Tuning an antibody Fv against a RimM domain protein

The target is a RimM N-terminal domain-containing protein from the FCB group, possibly just one domain of it: MNKVVVRTLKGETIKGYTGDFSRSKPSFLLSSDDGSVRINQIIRLKDLKAVFFVKAFDGNFLYKKKLYFDEDSSYGKRVVVKFKDGEEFIGRVETMHSDSEYSGFFIFPLDTDSNTIRAFILNGSIESIRLYK

The starting antibody Fv has a heavy chain (HC) and a light chain (LC): VH: DVQLQESGPSLVKPSQTLSLTCSVTGDSVSKGKWSWIRKFPGNRLEYMGYVSYDGSTYYNPSLKSRISITRDTSKNQYYLDLNSVTTEDTATYYCANDKLEYWGQGTLVTVSA VL: DIVLTQSPATLSVTPGNSVSLSCRASQSVELSVHWYQQKSHESPRLLIKYEFILMSGIPSRFRGRGRGTRFRLSINSVETEDFGMYFCQQSESKPYTFGGGTKLEIK

A model of the two together, with the target as the first chain:
């Protein structure tokens, strides 16, 4: 089961666990727990900005995000994704294959100390993409 | 599901104004940007311009003195007006959404005396 | 204006073989290259955005590659439905421009 933070196009944040996320499916099951009741919900990819696969739900709010990274030592493209809501994500995109009805891609943060392990970004949430310089 | 369809005359005389309509279903012209593109004989594509949700426009500089793109949110339509046409404006005209993901069927407009 | 030069102008291929179509920009367009397919009597169909994003419903045999000024569209194991015109388009700088196209035809 993966810990995920789901961001919707409407700006909502939903935290939970998933074991059946697939970019080739239109939806996945998100399980959350409020301490006494397990809540299951179906999350549709078309409604989403992104799905963040995280180390911890609350993260480290004292963590200062790295803004500069050393010379590239691995394969893939280093990019800055600008979302339509103005947020930016700096990460590495490797060669991708998509056979889903829902266009998106995985991105891996350049900051290896980030709480985010990887993110799945929905194409519809993207304003622009540029190379990380 | 988003659909766009061009309509207007297929023949326009030189020096006249070419006027086309794009009808949009499945989305609203009050959101995003709405584009016109044309394809000349010989497979050359030209991006003509767009009208934005707030009424602001962008026009290709090669057309700036002749082109006008407007919208009517109550009809969910947007329009192309190209003034002072010549035979060099003979092309297939397409309307398309902001990301050029959804295109109309295309309409051939011939400019001939 | 940014000029996109596509080569070759025509590419003849036997179904089952793989091909690579070239698009060269007159100046850097970073990742802002998009690929379209257009079959006879049809509208252009967006295949790939930002060089690497495969659009929904597009077969995985299509793949984009490149950055800066040099870009390629690869089609692995060409199928009969793949024949037609292919255009690259840049959105880095206005006016947005298209390449002259490559015609993919049966050998």
């Amino acid at each position: 089961m993966n810990k995920v933070v789901v961001r919707t196009l409407k700006g909502e944040t939903i935290k939970g666990y998933t074991g059946d996320f697939s970019r080739s499916k239109p939806s996945f099951l998100l399980s959350s727990d409020d301490g006494s009741v397990r809540i299951n919900q179906i999350i549709r990819l078309k409604d989403l900005k992104a799905v963040f696969f995280v180390k911890a739900f609350d993260g480290n709010f004292l963590y200062k995000k790295k803004l500069y990274f050393d010379e590239d030592s691995s394969y893939g493209k280093r990019v800055v994704v600008k979302f339509k809501d103005g947020e930016e994500f700096i990460g590495r995109v490797e060669t991708m294959h998509s056979d889903s009805e829902y266009s998106g891609f995985f991105i891996f943060p350049l900051d290896t100390d980030s709480n985010t392990i990887r993110a799945f970004i929905l194409n519809g949430s993207i304003e622009s993409i540029r190379l990380y310089k | 599901d988003v659909q766009l369809q061009e309509s207007g005359p297929s023949l326009v005389k030189p020096s006249q104004t070419l006027s086309l309509t794009c009808s949009v279903t499945g989305d609203s012209v009050s959101k995003g940007k709405w584009s016109w593109i044309r394809k000349f004989p010989g497979n050359r594509l030209e991006y003509m311009g767009y009208v934005s949700y707030d009424g602001s426009t962008y026009y290709n500089p090669s057309l700036k003195s002749r082109i006008s793109i407007t919208r009517d949110t109550s009809k969910n339509q947007y329009y192309l007006d190209l003034n002072s046409v010549t035979t060099e404006d003979t092309a297939t005209y397409y309307c398309a959404n902001d990301k050029l993901e959804y295109w109309g069927q295309g309409t051939l407009v011939t400019v001939s005396a | 204006d940014i000029v996109l030069t596509q080569s070759p102008a025509t590419l003849s291929v036997t179904p089952g073989n793989s091909v690579s179509l070239s698009c060269r920009a007159s100046q850097s367009v970073e990742l802002s290259v998009h690929w379209y397919q257009q079959k006879s009597h049809e509208s252009p169909r967006l295949l790939i955005k930002y060089e690497f994003i495969l659009m929904s419903g597009i077969p995985s045999r299509f793949r984009g590659r490149g950055r800066g000024t040099r870009f390629r569209l690869s089609i692995n194991s060409v199928e009969t439905e793949d024949f037609g015109m292919y255009f690259c388009q840049q959105s880095e700088s206005k006016p947005y421009t298209f390449g002259g196209g490559t015609k993919l035809e049966i050998k």

The site lies mostly on target strands, where hydrophobic V93, F105, I129 and L131 sit among charged K77, E127 and R130. The starting Fv meets it mainly through CDR-L1 and CDR-L2. Numbering is sequential along each chain, not by an antibody scheme. All structures and binding outcomes here are computed predictions, and none comes from an assay. Each variant is compared with the parent sequence, the best design so far.

Suppose someone claims that LC E to A at position 30, with F to N at position 52, makes a better binder. Do you agree? Disagree; predicted binding is worse. In the parent sequence, LC E30 in CDR-L1 forms a salt bridge with target K133 and hydrogen-bonds to the target L131 backbone. LC F52 in CDR-L2 rests against target V93, M96, F105 and I129. The variant cannot be placed reliably, and either loss could be responsible.

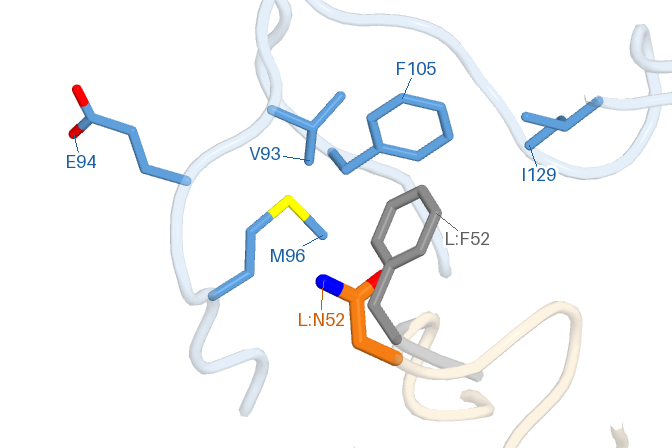
LC F to N at position 52 is overlaid on the parent pose, with the old side chain gray, the new one orange, and target V93, M96, F105 and I129 blue. The close-ups each come from a single predicted structure, whose polar contacts are dashed; the discussion ignores those that don't recur across predictions.

Is LC E to D at position 30 worth synthesizing for tighter binding? Likely yes: predicted binding improves, and this becomes the parent sequence. The shorter side chain gives up the salt bridge to target K133, but the residue keeps its backbone bond and settles against target R130 and L131. Close fit may matter more here than that charge pair.

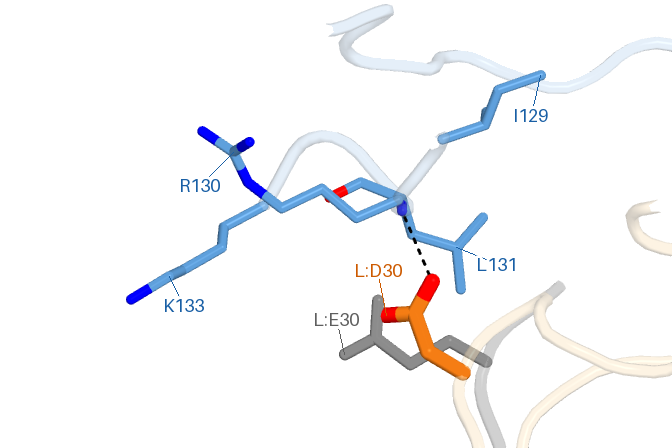
LC E to D at position 30 appears with target R130, L131 and K133.

Would LC D to S at position 30, with L to G at position 31, cost the Fv its grip? Yes, the predicted grip loosens greatly. No dependable pose emerges. Glycine removes the CDR-L1 leucine side chain that lies against target K77 and L131, a plausible cost, though the serine may contribute.

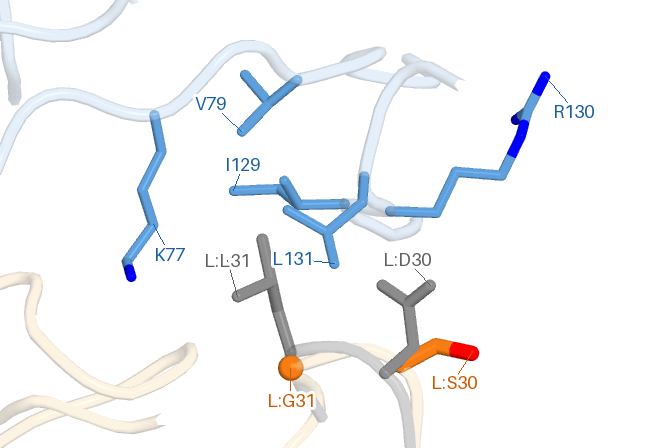
LC D to S at position 30 and L to G at position 31 are overlaid on the parent pose near target K77, R130 and L131.

LC D to V at position 30, with L to F at position 31: keep or toss? Toss; modelled binding is far worse, and the placement is uncertain. A branched valine and a rigid ring may fit poorly around target L131, despite being hydrophobic.

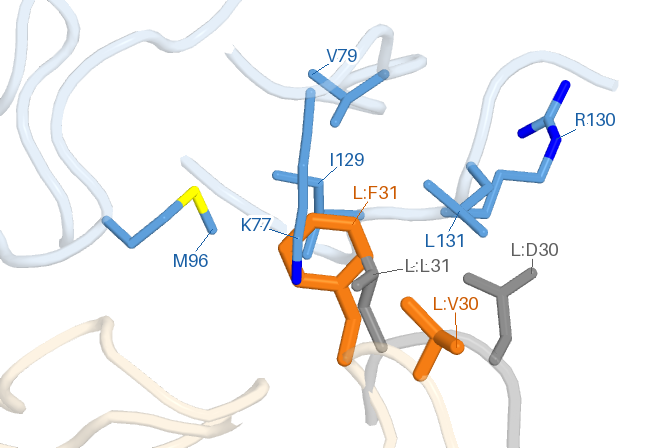
LC D to V at position 30 and L to F at position 31 appear with target K77, R130 and L131.

Is LC D to N at position 30, with Y to F at position 50, positive, negative or null for affinity? Positive, by prediction, and both mutations enter the parent sequence. LC N30 keeps the aspartate's contacts. LC F50 in CDR-L2 still lies on target S128 and I129 but lacks the tyrosine's hydrogen bond to the target E127 backbone. Elsewhere, CDR-L2 trades contacts with target H97 for N123, and LC E92 gains a salt bridge to target R130. This resettling may explain the gain, which neither mutation can claim alone.

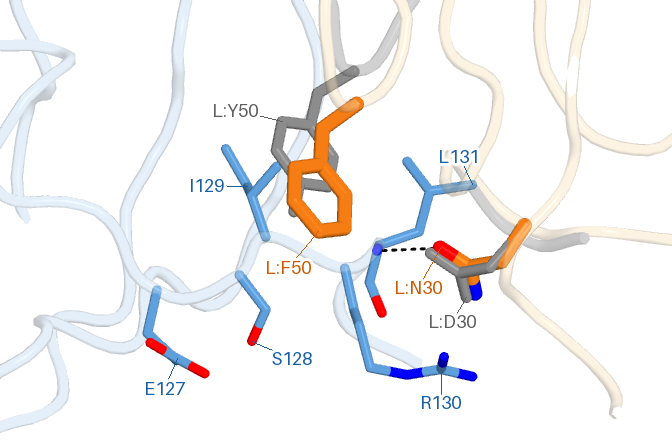
LC D to N at position 30 and Y to F at position 50 appear with target E127 through L131.

What happens if we go with LC L to A at position 31 and F to W at position 52? Predicted binding gets much weaker, with no trustworthy pose. Alanine probably cannot replace leucine against target R130 and L131, while tryptophan adds bulk at the patch around target F105. This variant cannot separate the two effects.

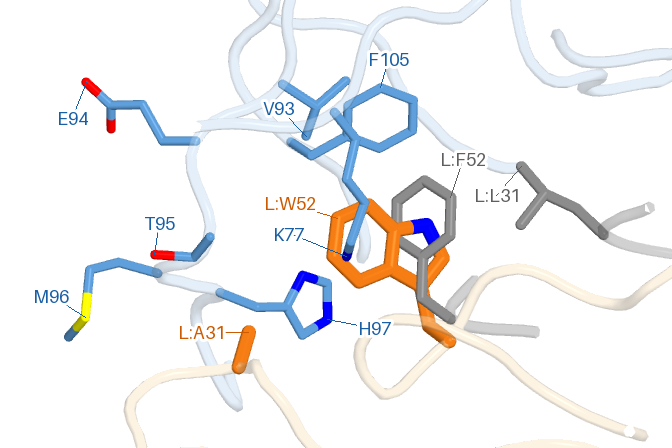
LC L to A at position 31 and F to W at position 52 appear with target K77, V93, M96 and F105.

Would you agree that LC L to E at position 31, with M to L at position 55, makes a better binder? Disagree; it is predicted to bind far worse, and its pose is unresolved. LC M55 in CDR-L2 only grazes target S103, so the likelier cause is putting a charge where leucine covers target L131, even with target R130 nearby.

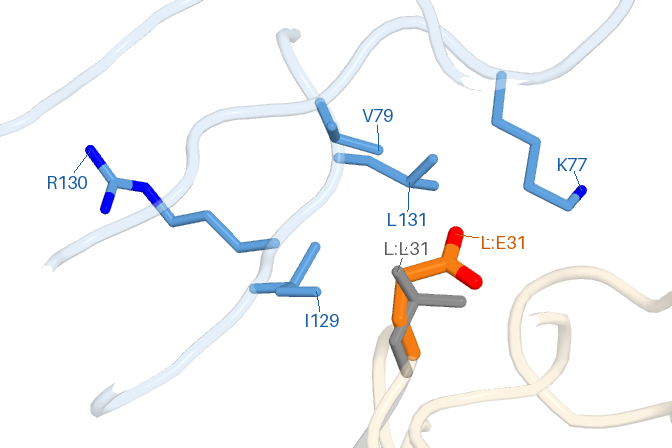
LC L to E at position 31 appears with target K77, R130 and L131.

Is LC F to W at position 52, with L to R at position 54, worth making? Likely yes; computed binding improves, and both mutations join the parent sequence. LC W52 covers target V93, F105 and I129, though no longer M96. LC R54 in CDR-L2 keeps its backbone bond to target N123 and adds hydrogen bonds, impossible for a leucine side chain, to target S103 and the S100 backbone. Framework LC R63 also gains a salt bridge to target D99. The credit cannot be divided, but tryptophan evidently can fit, which points to alanine as the problem in their earlier pairing.

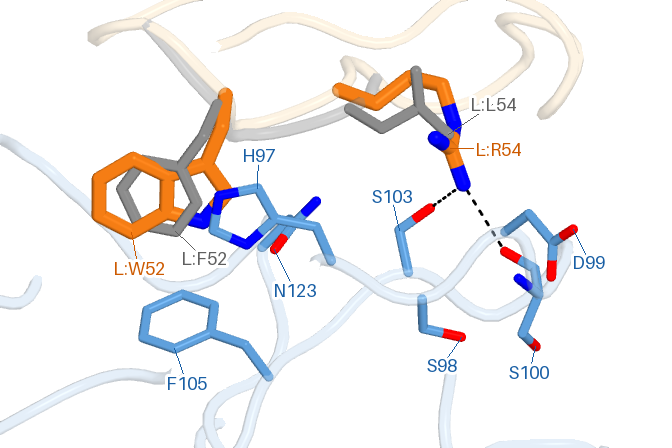
LC F to W at position 52 and L to R at position 54 appear with target S100, S103, F105 and N123.

Would LC L to F at position 31, with E to D at position 92, loosen the grip? Yes, sharply, in the prediction. LC position 92 in CDR-L3 has no stable contact in either the current parent sequence or this variant. LC F31 touches target V79 instead of I129, while LC N30 loses its hold on target R130 and the L131 backbone. The ring seems to dislodge its neighbour.

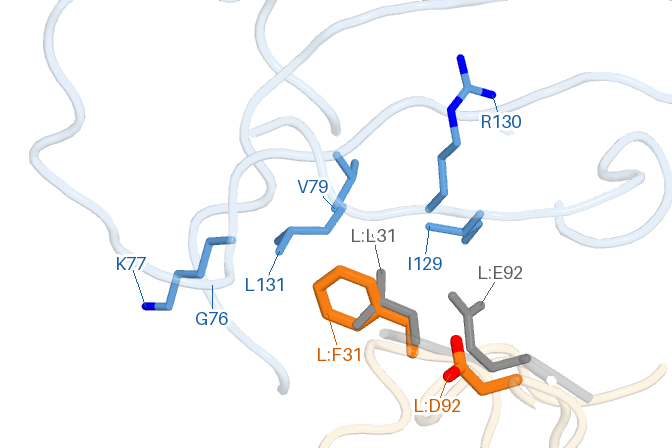
LC L to F at position 31 and E to D at position 92 appear with target V79, I129, R130 and L131.

HC D to S at position 54, with LC K to D at position 94: keep or toss? Either; predicted binding is about equal, and the parent sequence stays. These positions, in CDR-H2 and CDR-L3, make no lasting target contact before or after, which probably explains their tolerance.

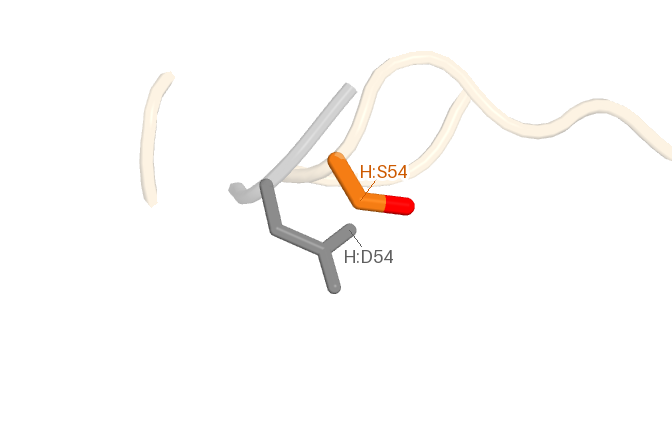
HC D to S at position 54 appears with no target residue close enough to draw.

How would you rate LC I to T at position 53, with R to Y at position 54, for affinity? Strongly negative, by prediction, with no reliable pose. Threonine offers less hydrophobic surface where LC I53 nestles among target F105, N123, I126 and I129, and tyrosine may not reproduce arginine's hydrogen bonds.

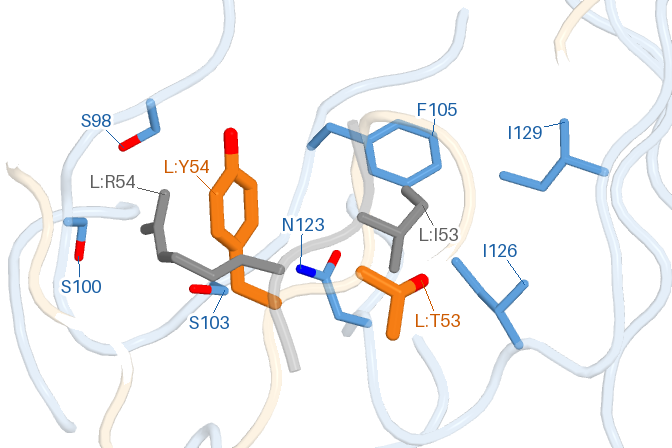
LC I to T at position 53 and R to Y at position 54 are overlaid on the parent pose near target S100, S103, F105 and I126.

What happens with LC N to W at position 30 and W to Y at position 52? Modelled binding falls steeply, and the Fv finds no convincing placement. Tryptophan may crowd target R130 and L131, while tyrosine brings a hydroxyl to the hydrophobic patch around target F105.

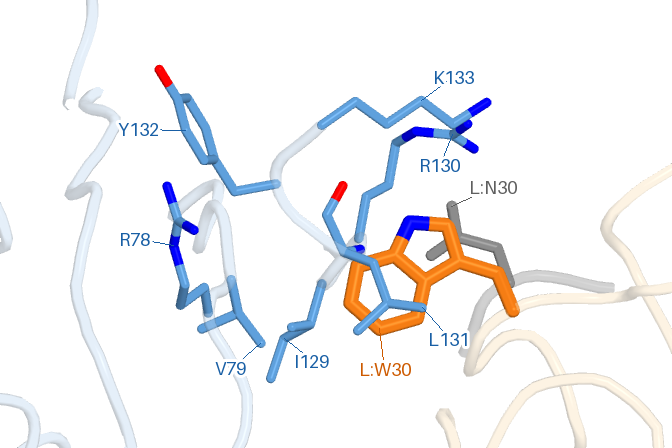
LC N to W at position 30 is overlaid on the parent pose near target R130, L131 and Y132.

LC L to M at position 31, with W to L at position 52, makes a better binder: agree or disagree? Disagree; predicted binding is worse. LC M31 keeps leucine's contacts and adds target V79, but LC L52 leaves the hydrophobic patch and merely brushes target K77. The salt bridge from LC R63 to target D99 also goes. Losing the aromatic ring looks the likelier cause.

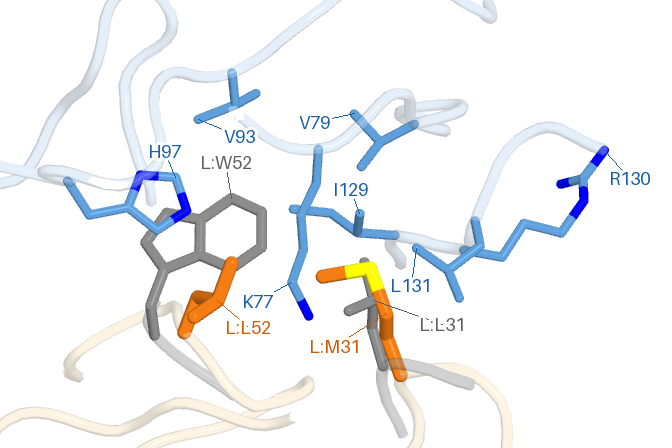
LC L to M at position 31 and W to L at position 52 appear with target K77, V79, V93 and I129.

Is HC K to I at position 99, with LC R to K at position 54, worth synthesizing? No, it is expected to bind far worse. HC K99 in CDR-H3 forms a salt bridge with target E127, whereas isoleucine only skims target K84 and I126. LC K54 retains the backbone bond to target N123 but misses S100 and S103. The pose shifts, and new contacts, including a salt bridge from HC D98 to target K84, apparently fail to compensate.

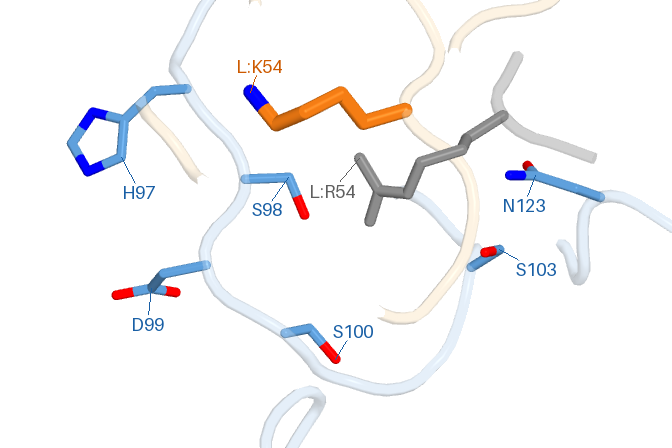
LC R to K at position 54 appears with target S100, S103 and N123.

Would LC F to V at position 50, with R to K at position 54, weaken the hold? Yes, the predicted hold is much weaker, and the pose is uncertain. Valine may be too small to cover target S128 and I129, and lysine may again miss arginine's hydrogen bonds.

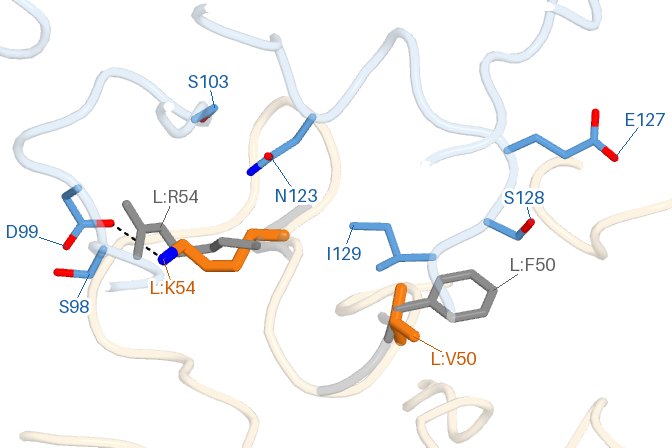
LC F to V at position 50 and R to K at position 54 are overlaid on the parent pose near target S103, N123, S128 and I129.

The best design, predicted to bind far better than the start, carries LC E to N at position 30, Y to F at position 50, F to W at position 52 and L to R at position 54: VH: DVQLQESGPSLVKPSQTLSLTCSVTGDSVSKGKWSWIRKFPGNRLEYMGYVSYDGSTYYNPSLKSRISITRDTSKNQYYLDLNSVTTEDTATYYCANDKLEYWGQGTLVTVSA VL: DIVLTQSPATLSVTPGNSVSLSCRASQSVNLSVHWYQQKSHESPRLLIKFEWIRMSGIPSRFRGRGRGTRFRLSINSVETEDFGMYFCQQSESKPYTFGGGTKLEIK

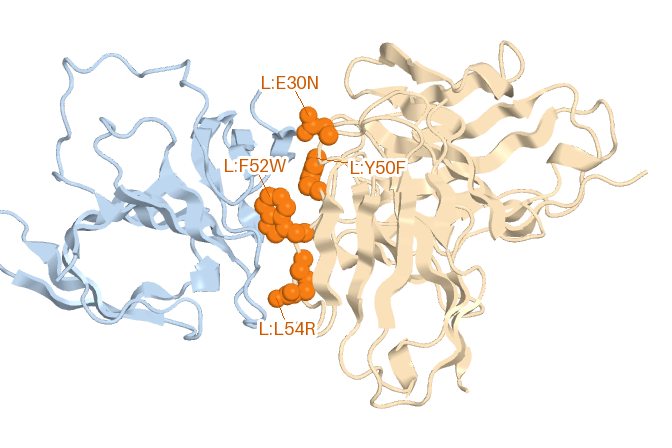
The final complex shows the target in pale blue, the Fv in pale orange, and the side chains that differ from the start as orange spheres.

Against this target, the predictions favor an interface carried mainly by the LC. In CDR-L1, they favor a compact polar residue at position 30 and leucine at 31, both against target R130 and L131. In CDR-L2, they favor phenylalanine at 50, a large hydrophobic aromatic at 52 and isoleucine at 53, together covering target V93, F105 and I129. Around that patch, they favor LC R54 reaching target S100 and S103, with salt bridges from LC E51, LC R63 and HC K99 to target K77, D99 and E127, respectively.

They disfavor tiny, charged or aromatic residues at LC 31, small residues at LC 50 or 52, and lysine as a stand-in for LC R54. Because nearly all the mutations come in pairs, these preferences for individual positions remain inferences.